A nanobody on a DUF6922 domain protein, variant by variant

The target is a DUF6922 domain-containing protein from Spirosomataceae, possibly one domain of a longer chain. The binder is a nanobody, a single antibody domain of 120 residues that usually meets its target through three loops, CDR1, CDR2 and CDR3. Residues are numbered sequentially along each chain shown, so the numbers do not follow an antibody scheme.

Target sequence: MSSVRNKRPNISKKAFWDVDFEKIDFEKKSIFVIDKVFNYGSFDEQIEVIKFYGVERIKHDLVQISYFRKPVFAFVTSFFNLDKSSFKAYQRRQKSELWNY

Starting design: QVQLVETGGGLVQAGGSLRLSCAASGNISSINVMGWFRQAPGKQRELVAAITRGGETNYADSVKGRFTISRDNTKGSVYLQMNSLKPEDTAVYYCAAISFDDRLELFQYWGRGTQVTVSS

Here is the predicted structure of the unmutated complex.
Amino acid sequence: MSSVRNKRPNISKKAFWDVDFEKIDFEKKSIFVIDKVFNYGSFDEQIEVIKFYGVERIKHDLVQISYFRKPVFAFVTSFFNLDKSSFKAYQRRQKSELWNY
Amino acid sequence: QVQLVETGGGLVQAGGSLRLSCAASGNISSINVMGWFRQAPGKQRELVAAITRGGETNYADSVKGRFTISRDNTKGSVYLQMNSLKPEDTAVYYCAAISFDDRLELFQYWGRGTQVTVSS
């Protein structure tokens, strides 16, 4: 446990083009942060977010995200060895004829 | 734990090819992802390519279509085939591995790096 309370993960604002990055509550908005970083951030930034939240919280939050880009979804499920059927994003795509996972 | 050893770096003319290899030893069954990063002088380290145990890949945009990562899970080896090399690819290339321990903590392992130099 860090003796300094880490206020935010060591990431850039690139993935957060649509909000005020300095005002993000990284503690309460984990699903939003994870969504942005995994869909639009670099691999190094994804690792920093995993370190910040911890693997267990990351895995729990990932399945709640409503949308992943197809290459991102494939990598993330394989990376964490997660069942595709547990993902909200996958369940939504199964109901949409536009996707066809 | 996990030790990583890179081979295959060297000097090559632009347009040429190189194949990098990385051998992992130790507890290789715990490795979730292996990959390659590179760092040019004065620049931040960047992802080149990563591959999961299940074979899913992630490439930097700058290398897509030119580089191919592959993995032998049995040997704990990862390979990077680099084609159509450009002077901009000049860097030290590092093999990396990521594992999760029993406490779900993430560990990163790094090789010592191998120099790739692409002359114009």

Every verdict on binding below is a prediction resting on a computed score for a modelled interface; the structures are models too, and nothing here has been measured.

The starting nanobody sits on a largely helical face of the target, with a few loop residues at its edge. The middle of this face is nonpolar. From CDR3, the binder's I98 packs on the target's F43, I47 and F79, while F100 covers V55, F79 and F80. L106 lies against I47, I50 and K51, and L104 against V55 and E56. From CDR2, T52 packs on F75, S78 and F79 and hydrogen-bonds to S78; E56 rests on A74, F75 and S78; A50 and N58 both touch F75. V33 in CDR1 meets F79. Framework residues F37 and L47 pack on F43, and R45 forms a salt bridge, a pairing of opposite charges, with D44. Q108, late in CDR3, hydrogen-bonds to K51.

Each variant below is built on the parent, meaning the best design so far.

Variant 1. The mutations are V33F/E56S/L106Y, one in each CDR. The variant ranks far worse, so the parent stays. In the parent, V33 packs on the target's F79, E56 on A74, F75 and S78, and L106 on I47, I50 and K51. The model places none of the three new side chains reliably. Crowding from the two added aromatic rings is a possible cause, but the mutations cannot be separated.

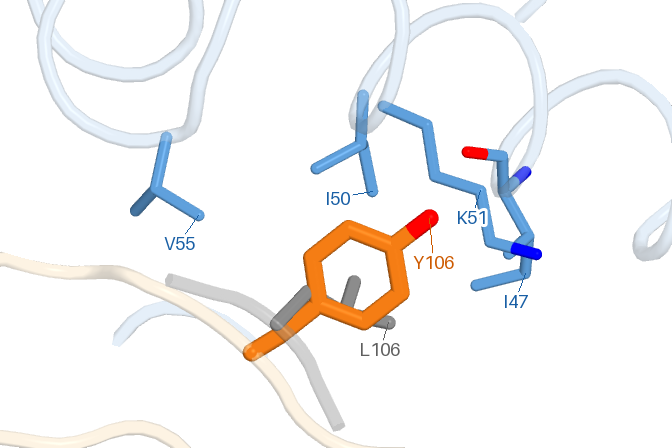
L106Y laid onto the parent's pose, with the old side chain in gray, the new one in orange and the target's I47, I50, K51 and V55 in blue. Each close-up shows one of several predicted models, with close polar atoms joined by dashes; the discussion ignores those that don't recur across predictions.

Variant 2. T52Y/L104Y puts a tyrosine in CDR2 and another in CDR3. It is expected to hurt binding badly, and the parent is kept. T52 had packed on the target's F75, S78 and F79 and hydrogen-bonded to S78; L104 had packed on V55 and E56. Neither tyrosine settles into a trustworthy position. Tyrosine is much larger than threonine, so a lack of room near S78 may contribute.

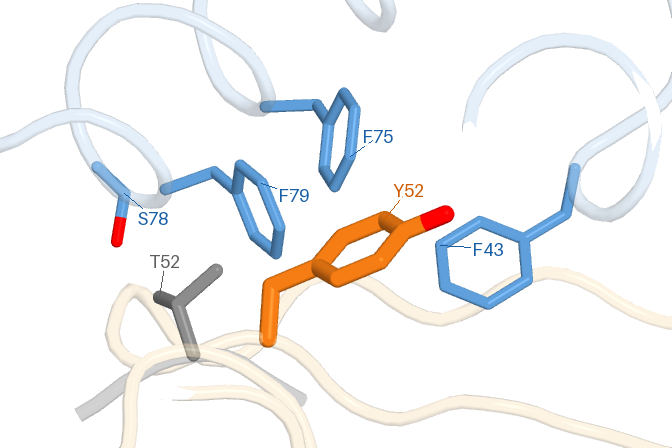
T52Y in CDR2, shown with the target's F43, F75, S78 and F79.

Variant 3. G55Q/Q108E changes one residue in CDR2 and one late in CDR3. It ranks better and becomes the new parent. Position 55 only grazes the target's S78, before and after. At position 108, a hydrogen bond to the target's K51 becomes a salt bridge, and the binder's N32 now also packs on F79. A negative charge facing a lysine probably suits this spot, though G55Q came along and its share is unknown.

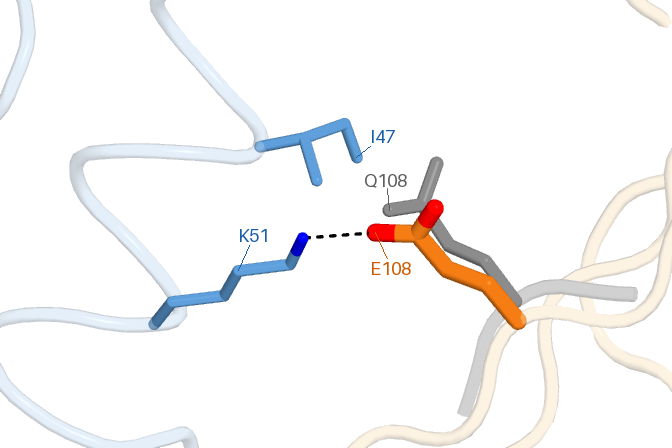
Q108E in CDR3, shown with the target's I47 and K51.

Variant 4. E56I/T57L/F100L makes two CDR2 positions nonpolar and trades a CDR3 phenylalanine for leucine. The prediction is strongly deleterious, and the parent stands. E56 had packed on the target's A74, F75 and S78, T57 had only brushed F75, and F100 had covered V55, F79 and F80. No replacement is placed with confidence. Leucine has no aromatic ring to set against F79 and F80, which may be part of the loss.

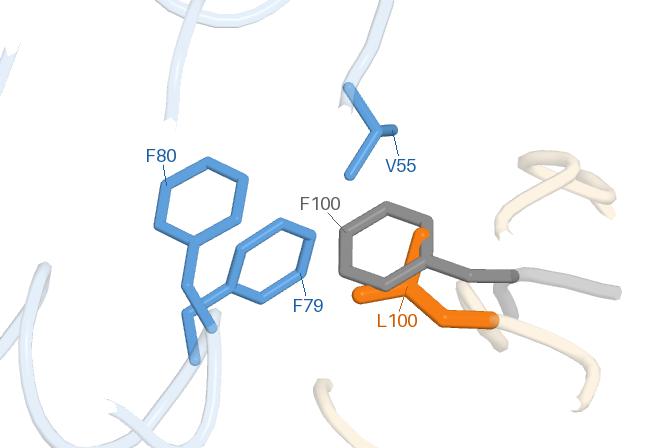
F100L in CDR3, shown with the target's V55, F79 and F80.

Variant 5. F100V/L106P alters two CDR3 residues. It ranks far worse, leaving the parent in place. F100 packs on the target's V55, F79 and F80; L106, in the current parent, packs on I50. The new side chains have no dependable positions in the model. Both are smaller than the ones they replace, so they probably cover less of the nonpolar surface, but the pair does not show which change matters more.

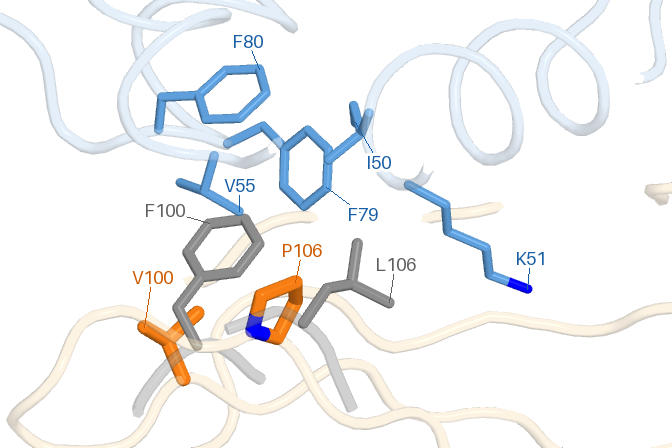
F100V and L106P laid onto the parent's pose, with the target's I50, K51, V55, F79 and F80.

Variant 6. I98E is a single mutation in CDR3. It is expected to hurt severely, and the parent is retained. I98 packs on the target's F43, I47 and F79, three nonpolar residues. The glutamate has no reliable modelled position. The likely reason is charge: a carboxylate buried among greasy side chains loses its contact with water and finds no partner there in return.

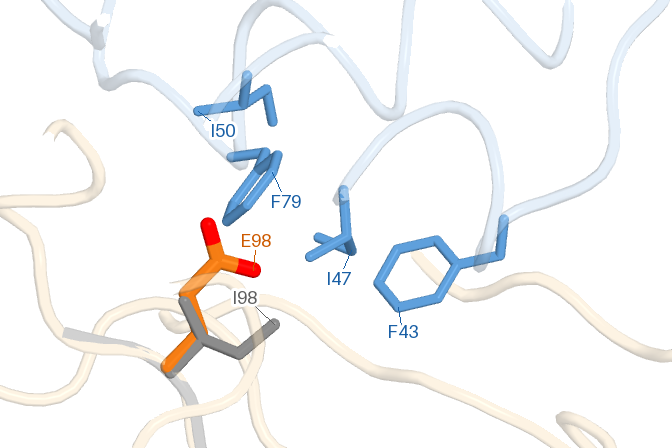
I98E laid onto the parent's pose, with the target's F43, I47, I50 and F79.

Variant 7. F100M, alone this time, swaps an aromatic side chain for a flexible nonpolar one. It is predicted to be highly deleterious, and the parent remains. The methionine still packs on the target's V55, F79 and F80, just as the phenylalanine did. What disappears lies elsewhere: the binder's N32 no longer packs on F79, nor A50 on F75. Contact alone therefore seems insufficient at this position, and the missing aromatic ring is a plausible explanation.

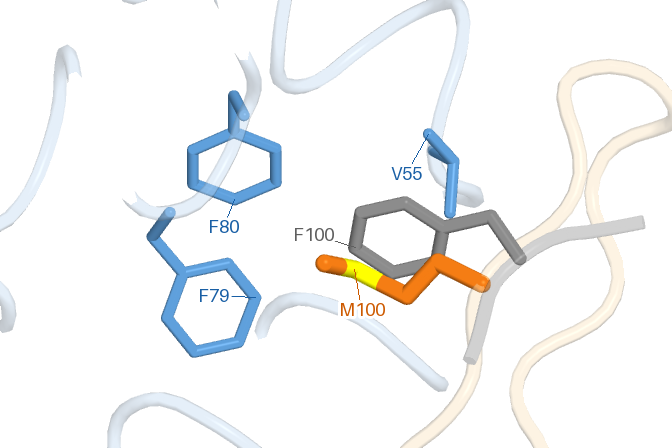
F100M in CDR3, shown with the target's V55, F79 and F80.

Variant 8. G54D adds a negative charge to CDR2. It ranks worse, so the parent is unchanged. G54 makes only marginal contact with the target's S78, and the aspartate holds no lasting contact at all. So little is lost that the contacts do not really explain the result.

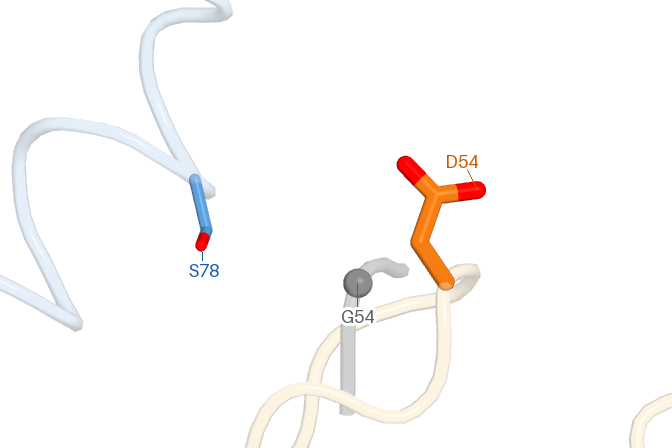
G54D in CDR2, shown with the target's S78.

Variant 9. N58R/L104N/E105Y changes one CDR2 residue and two neighbours in CDR3. It is predicted to be beneficial, and all three mutations carry forward in a new parent. N58 packed on the target's F75 alone; R58 packs on F43 and F75 and hydrogen-bonds to Q46. N104 keeps the packing of L104 on V55 and E56 and adds a hydrogen bond to K59. Position 105 has no steady contact either way, and N32 loses its packing on F79. The added polar contacts may account for the gain, but credit cannot be divided among the three.

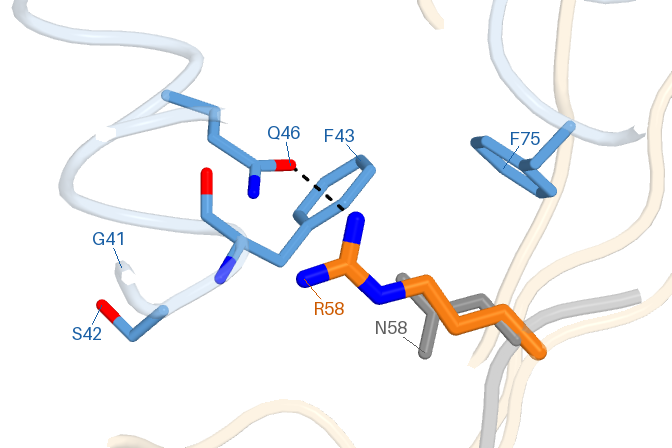
N58R in CDR2, shown with the target's G41, S42, F43, Q46 and F75.

Variant 10. G54R/N104F/L106S combines a CDR2 change with two in CDR3. It ranks far worse, and the parent holds. G54 only skims the target's S78, N104 packs on V55 and E56 and hydrogen-bonds to K59, and L106 packs on I50. All three replacements are poorly resolved in the model. Polarity is reversed at both CDR3 positions, nonpolar for polar at 104 and the opposite at 106, which probably suits neither.

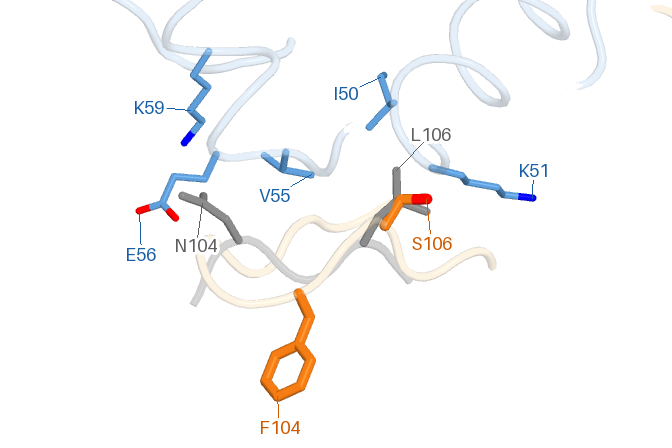
N104F and L106S laid onto the parent's pose, with the target's I50, K51, V55, E56 and K59.

Variant 11. T52I is a single CDR2 mutation between side chains of broadly similar size. It is expected to hurt a great deal, and the parent stays. I52 still packs on the target's F75, S78 and F79, but the hydrogen bond to S78 is gone. Nearby, the binder's A50 loses F75, and its E56 loses A74 and F75. Isoleucine's side chain cannot hydrogen-bond, which probably explains at least part of the drop.

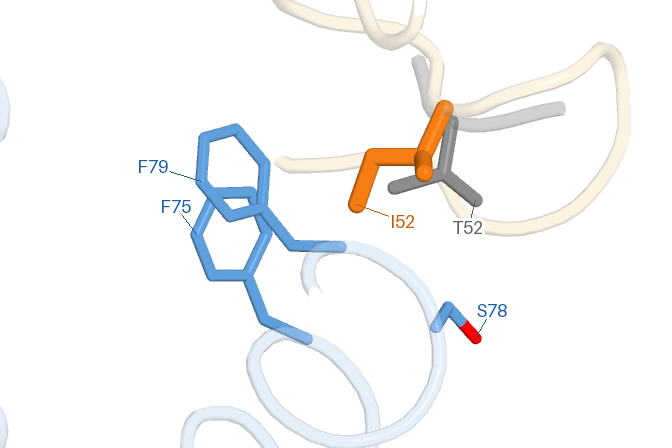
T52I in CDR2, shown with the target's F75, S78 and F79.

Variant 12. F100V/E108N touches both ends of the CDR3 contact. It ranks worse, and the parent is kept. V100 reaches only the target's V55, where F100 also covered F79 and F80. E108 had a salt bridge with K51; N108 just grazes I47 and K51. Less nonpolar cover and a lost charge pair both fit the result, and their effects cannot be told apart.

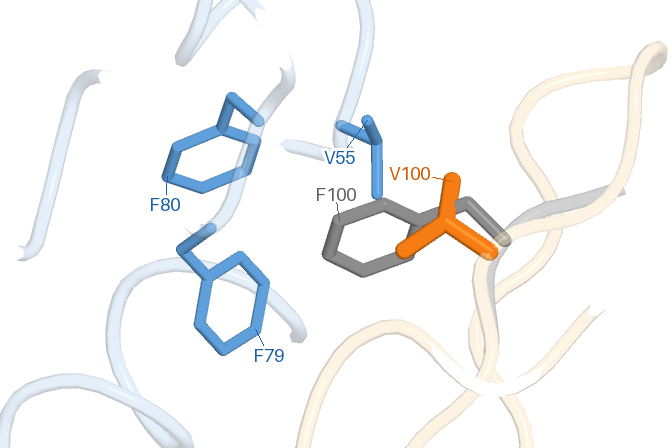
F100V in CDR3, shown with the target's V55, F79 and F80.

Variant 13. R58K/F100P/L106N alters one CDR2 and two CDR3 positions. The prediction is strongly deleterious, so the parent persists. R58 packs on the target's F43 and F75 and hydrogen-bonds to Q46, F100 covers V55, F79 and F80, and L106 packs on I50. The model is unsure of every new side chain. Two nonpolar contacts are weakened at once, a likely cause, so the effect of exchanging arginine for lysine stays hidden.

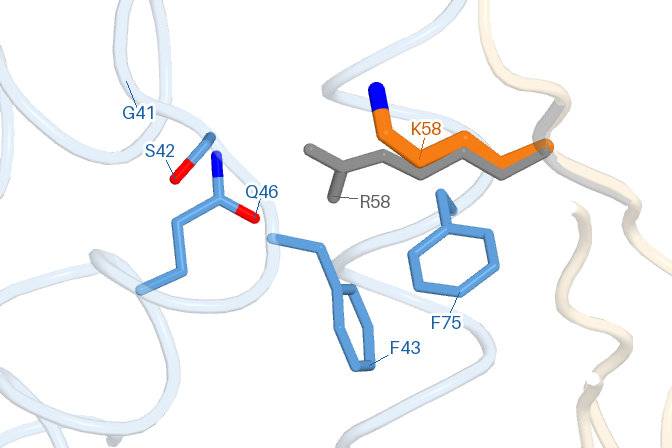
R58K laid onto the parent's pose, with the target's G41, S42, F43, Q46 and F75.

Variant 14. E56D/R58L makes two changes in CDR2. It ranks far worse, and the parent does not change. The binder's E56 packs on the target's A74, F75 and S78; R58 packs on F43 and F75 and hydrogen-bonds to Q46. Neither new residue has a well-defined position. Leucine cannot replace the hydrogen bond to Q46, a probable contributor, while aspartate's shorter reach may or may not matter.

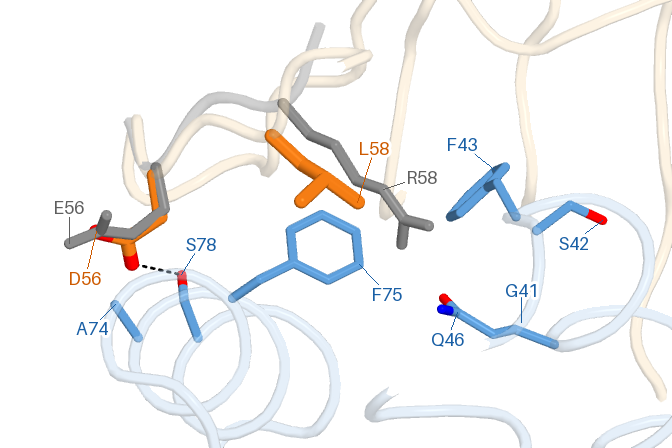
E56D and R58L in CDR2, shown with the target's G41, S42, F43, Q46, A74, F75 and S78.

Variant 15. T52K/R58L/N104S revises three contact positions together. It is expected to be severely harmful, and the parent is retained. T52 packs on the target's F75, S78 and F79 with a hydrogen bond to S78, R58 hydrogen-bonds to Q46, and N104 to K59. The replacements cannot be placed confidently. One plausible factor is lysine's long, charged side chain in threonine's place, but nothing isolates it.

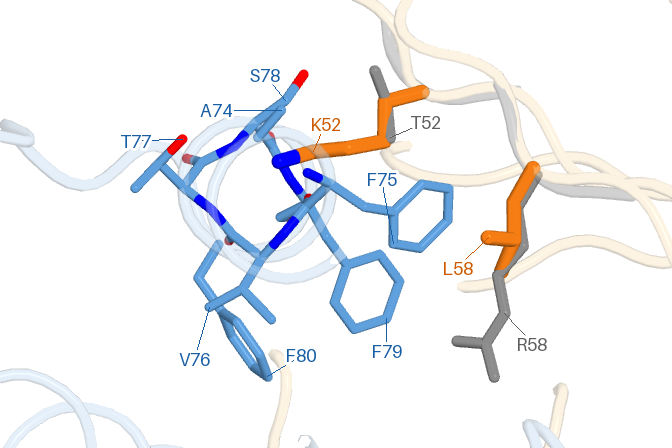
T52K and R58L laid onto the parent's pose, with the target's A74, F75, V76, T77, S78, F79 and F80.

Variant 16. G54D appears again, now on a parent that carries R58, N104 and Y105. This time it is predicted to be neutral, and the parent is left as it was. The aspartate hydrogen-bonds to the target's S78, where the glycine had barely made contact. That extra bond brings no predicted gain, and the contacts do not say why.

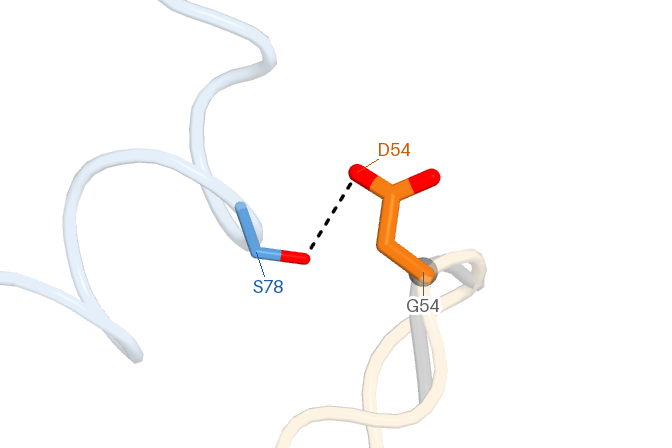
G54D in CDR2 of the later parent, shown with the target's S78.

Variant 17. R103G removes a large charged side chain from CDR3. It ranks better and is carried forward. R103 had no steady contact with the target, and G103 only lightly touches V55 and E56. The larger change is next door: N104 gives up its packing on V55 and E56, packs on the target's G54 and forms a backbone-to-backbone hydrogen bond with V55. N32 packs on F79 again. Glycine is small and flexible, which may let the loop settle into this arrangement.

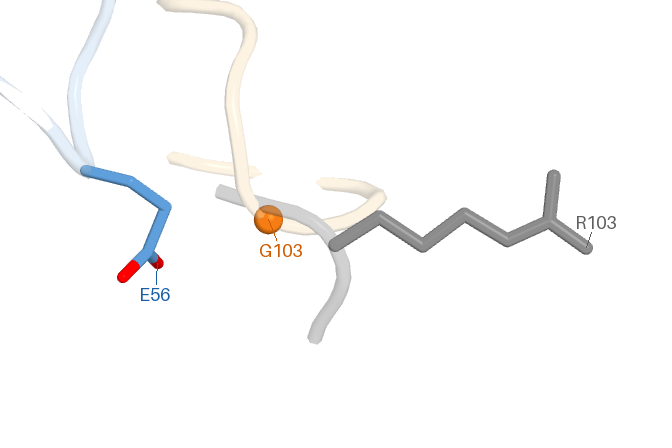
R103G in CDR3, shown with the target's E56.

The last variant is the overall best. It carries G55Q, N58R, R103G, L104N, E105Y and Q108E, and it ranks far better than the starting design, although its modelled interface is only moderately confident.

Final design: QVQLVETGGGLVQAGGSLRLSCAASGNISSINVMGWFRQAPGKQRELVAAITRGQETRYADSVKGRFTISRDNTKGSVYLQMNSLKPEDTAVYYCAAISFDDGNYLFEYWGRGTQVTVSS

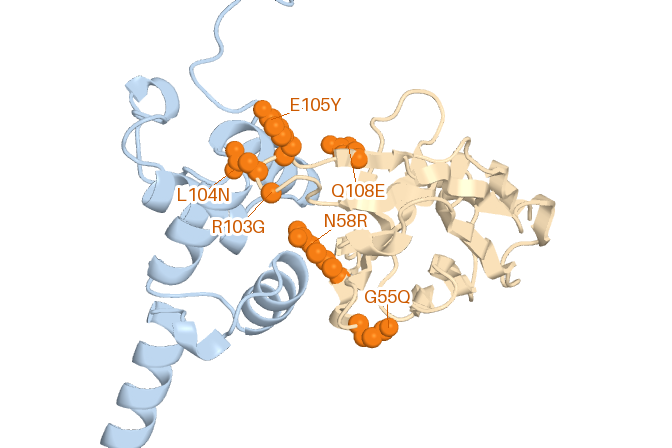
The whole final complex, with the target in pale blue, the binder in pale orange and the side chains that differ from the start as orange spheres.

What this target wants from a binder, as far as the predictions go, is a nonpolar core with well-placed polar contacts around it. The core is clearest at I98 and F100. Position 98 sits among F43, I47 and F79 and favors a nonpolar side chain; a charge there is predicted to be very costly. Position 100 faces V55, F79 and F80 and favors an aromatic ring: methionine alone fails in prediction despite keeping the same contacts, and the variants with leucine, valine or proline also rank lower. Leucine at 106 looks worth keeping, since tyrosine, proline, serine and asparagine all sit in losing variants, though never alone.

Around the core, T52 needs to be compact and able to hydrogen-bond to S78. Position 108 seems to favor a negative charge facing K51, and position 58 an arginine that reaches Q46 and F43, but both arrived with other mutations. The same doubt covers asparagine at 104 and the binder's E56, whose replacements came only in combinations. Glycine at 103 is favored on its own evidence, a reminder that a residue with little contact can still shape its neighbours.

The predictions advise against charge in the greasy center, against losing the ring at 100, and against giving up the hydrogen bond at 52. They also caution that a new contact is no guarantee of a gain, as aspartate at 54 shows.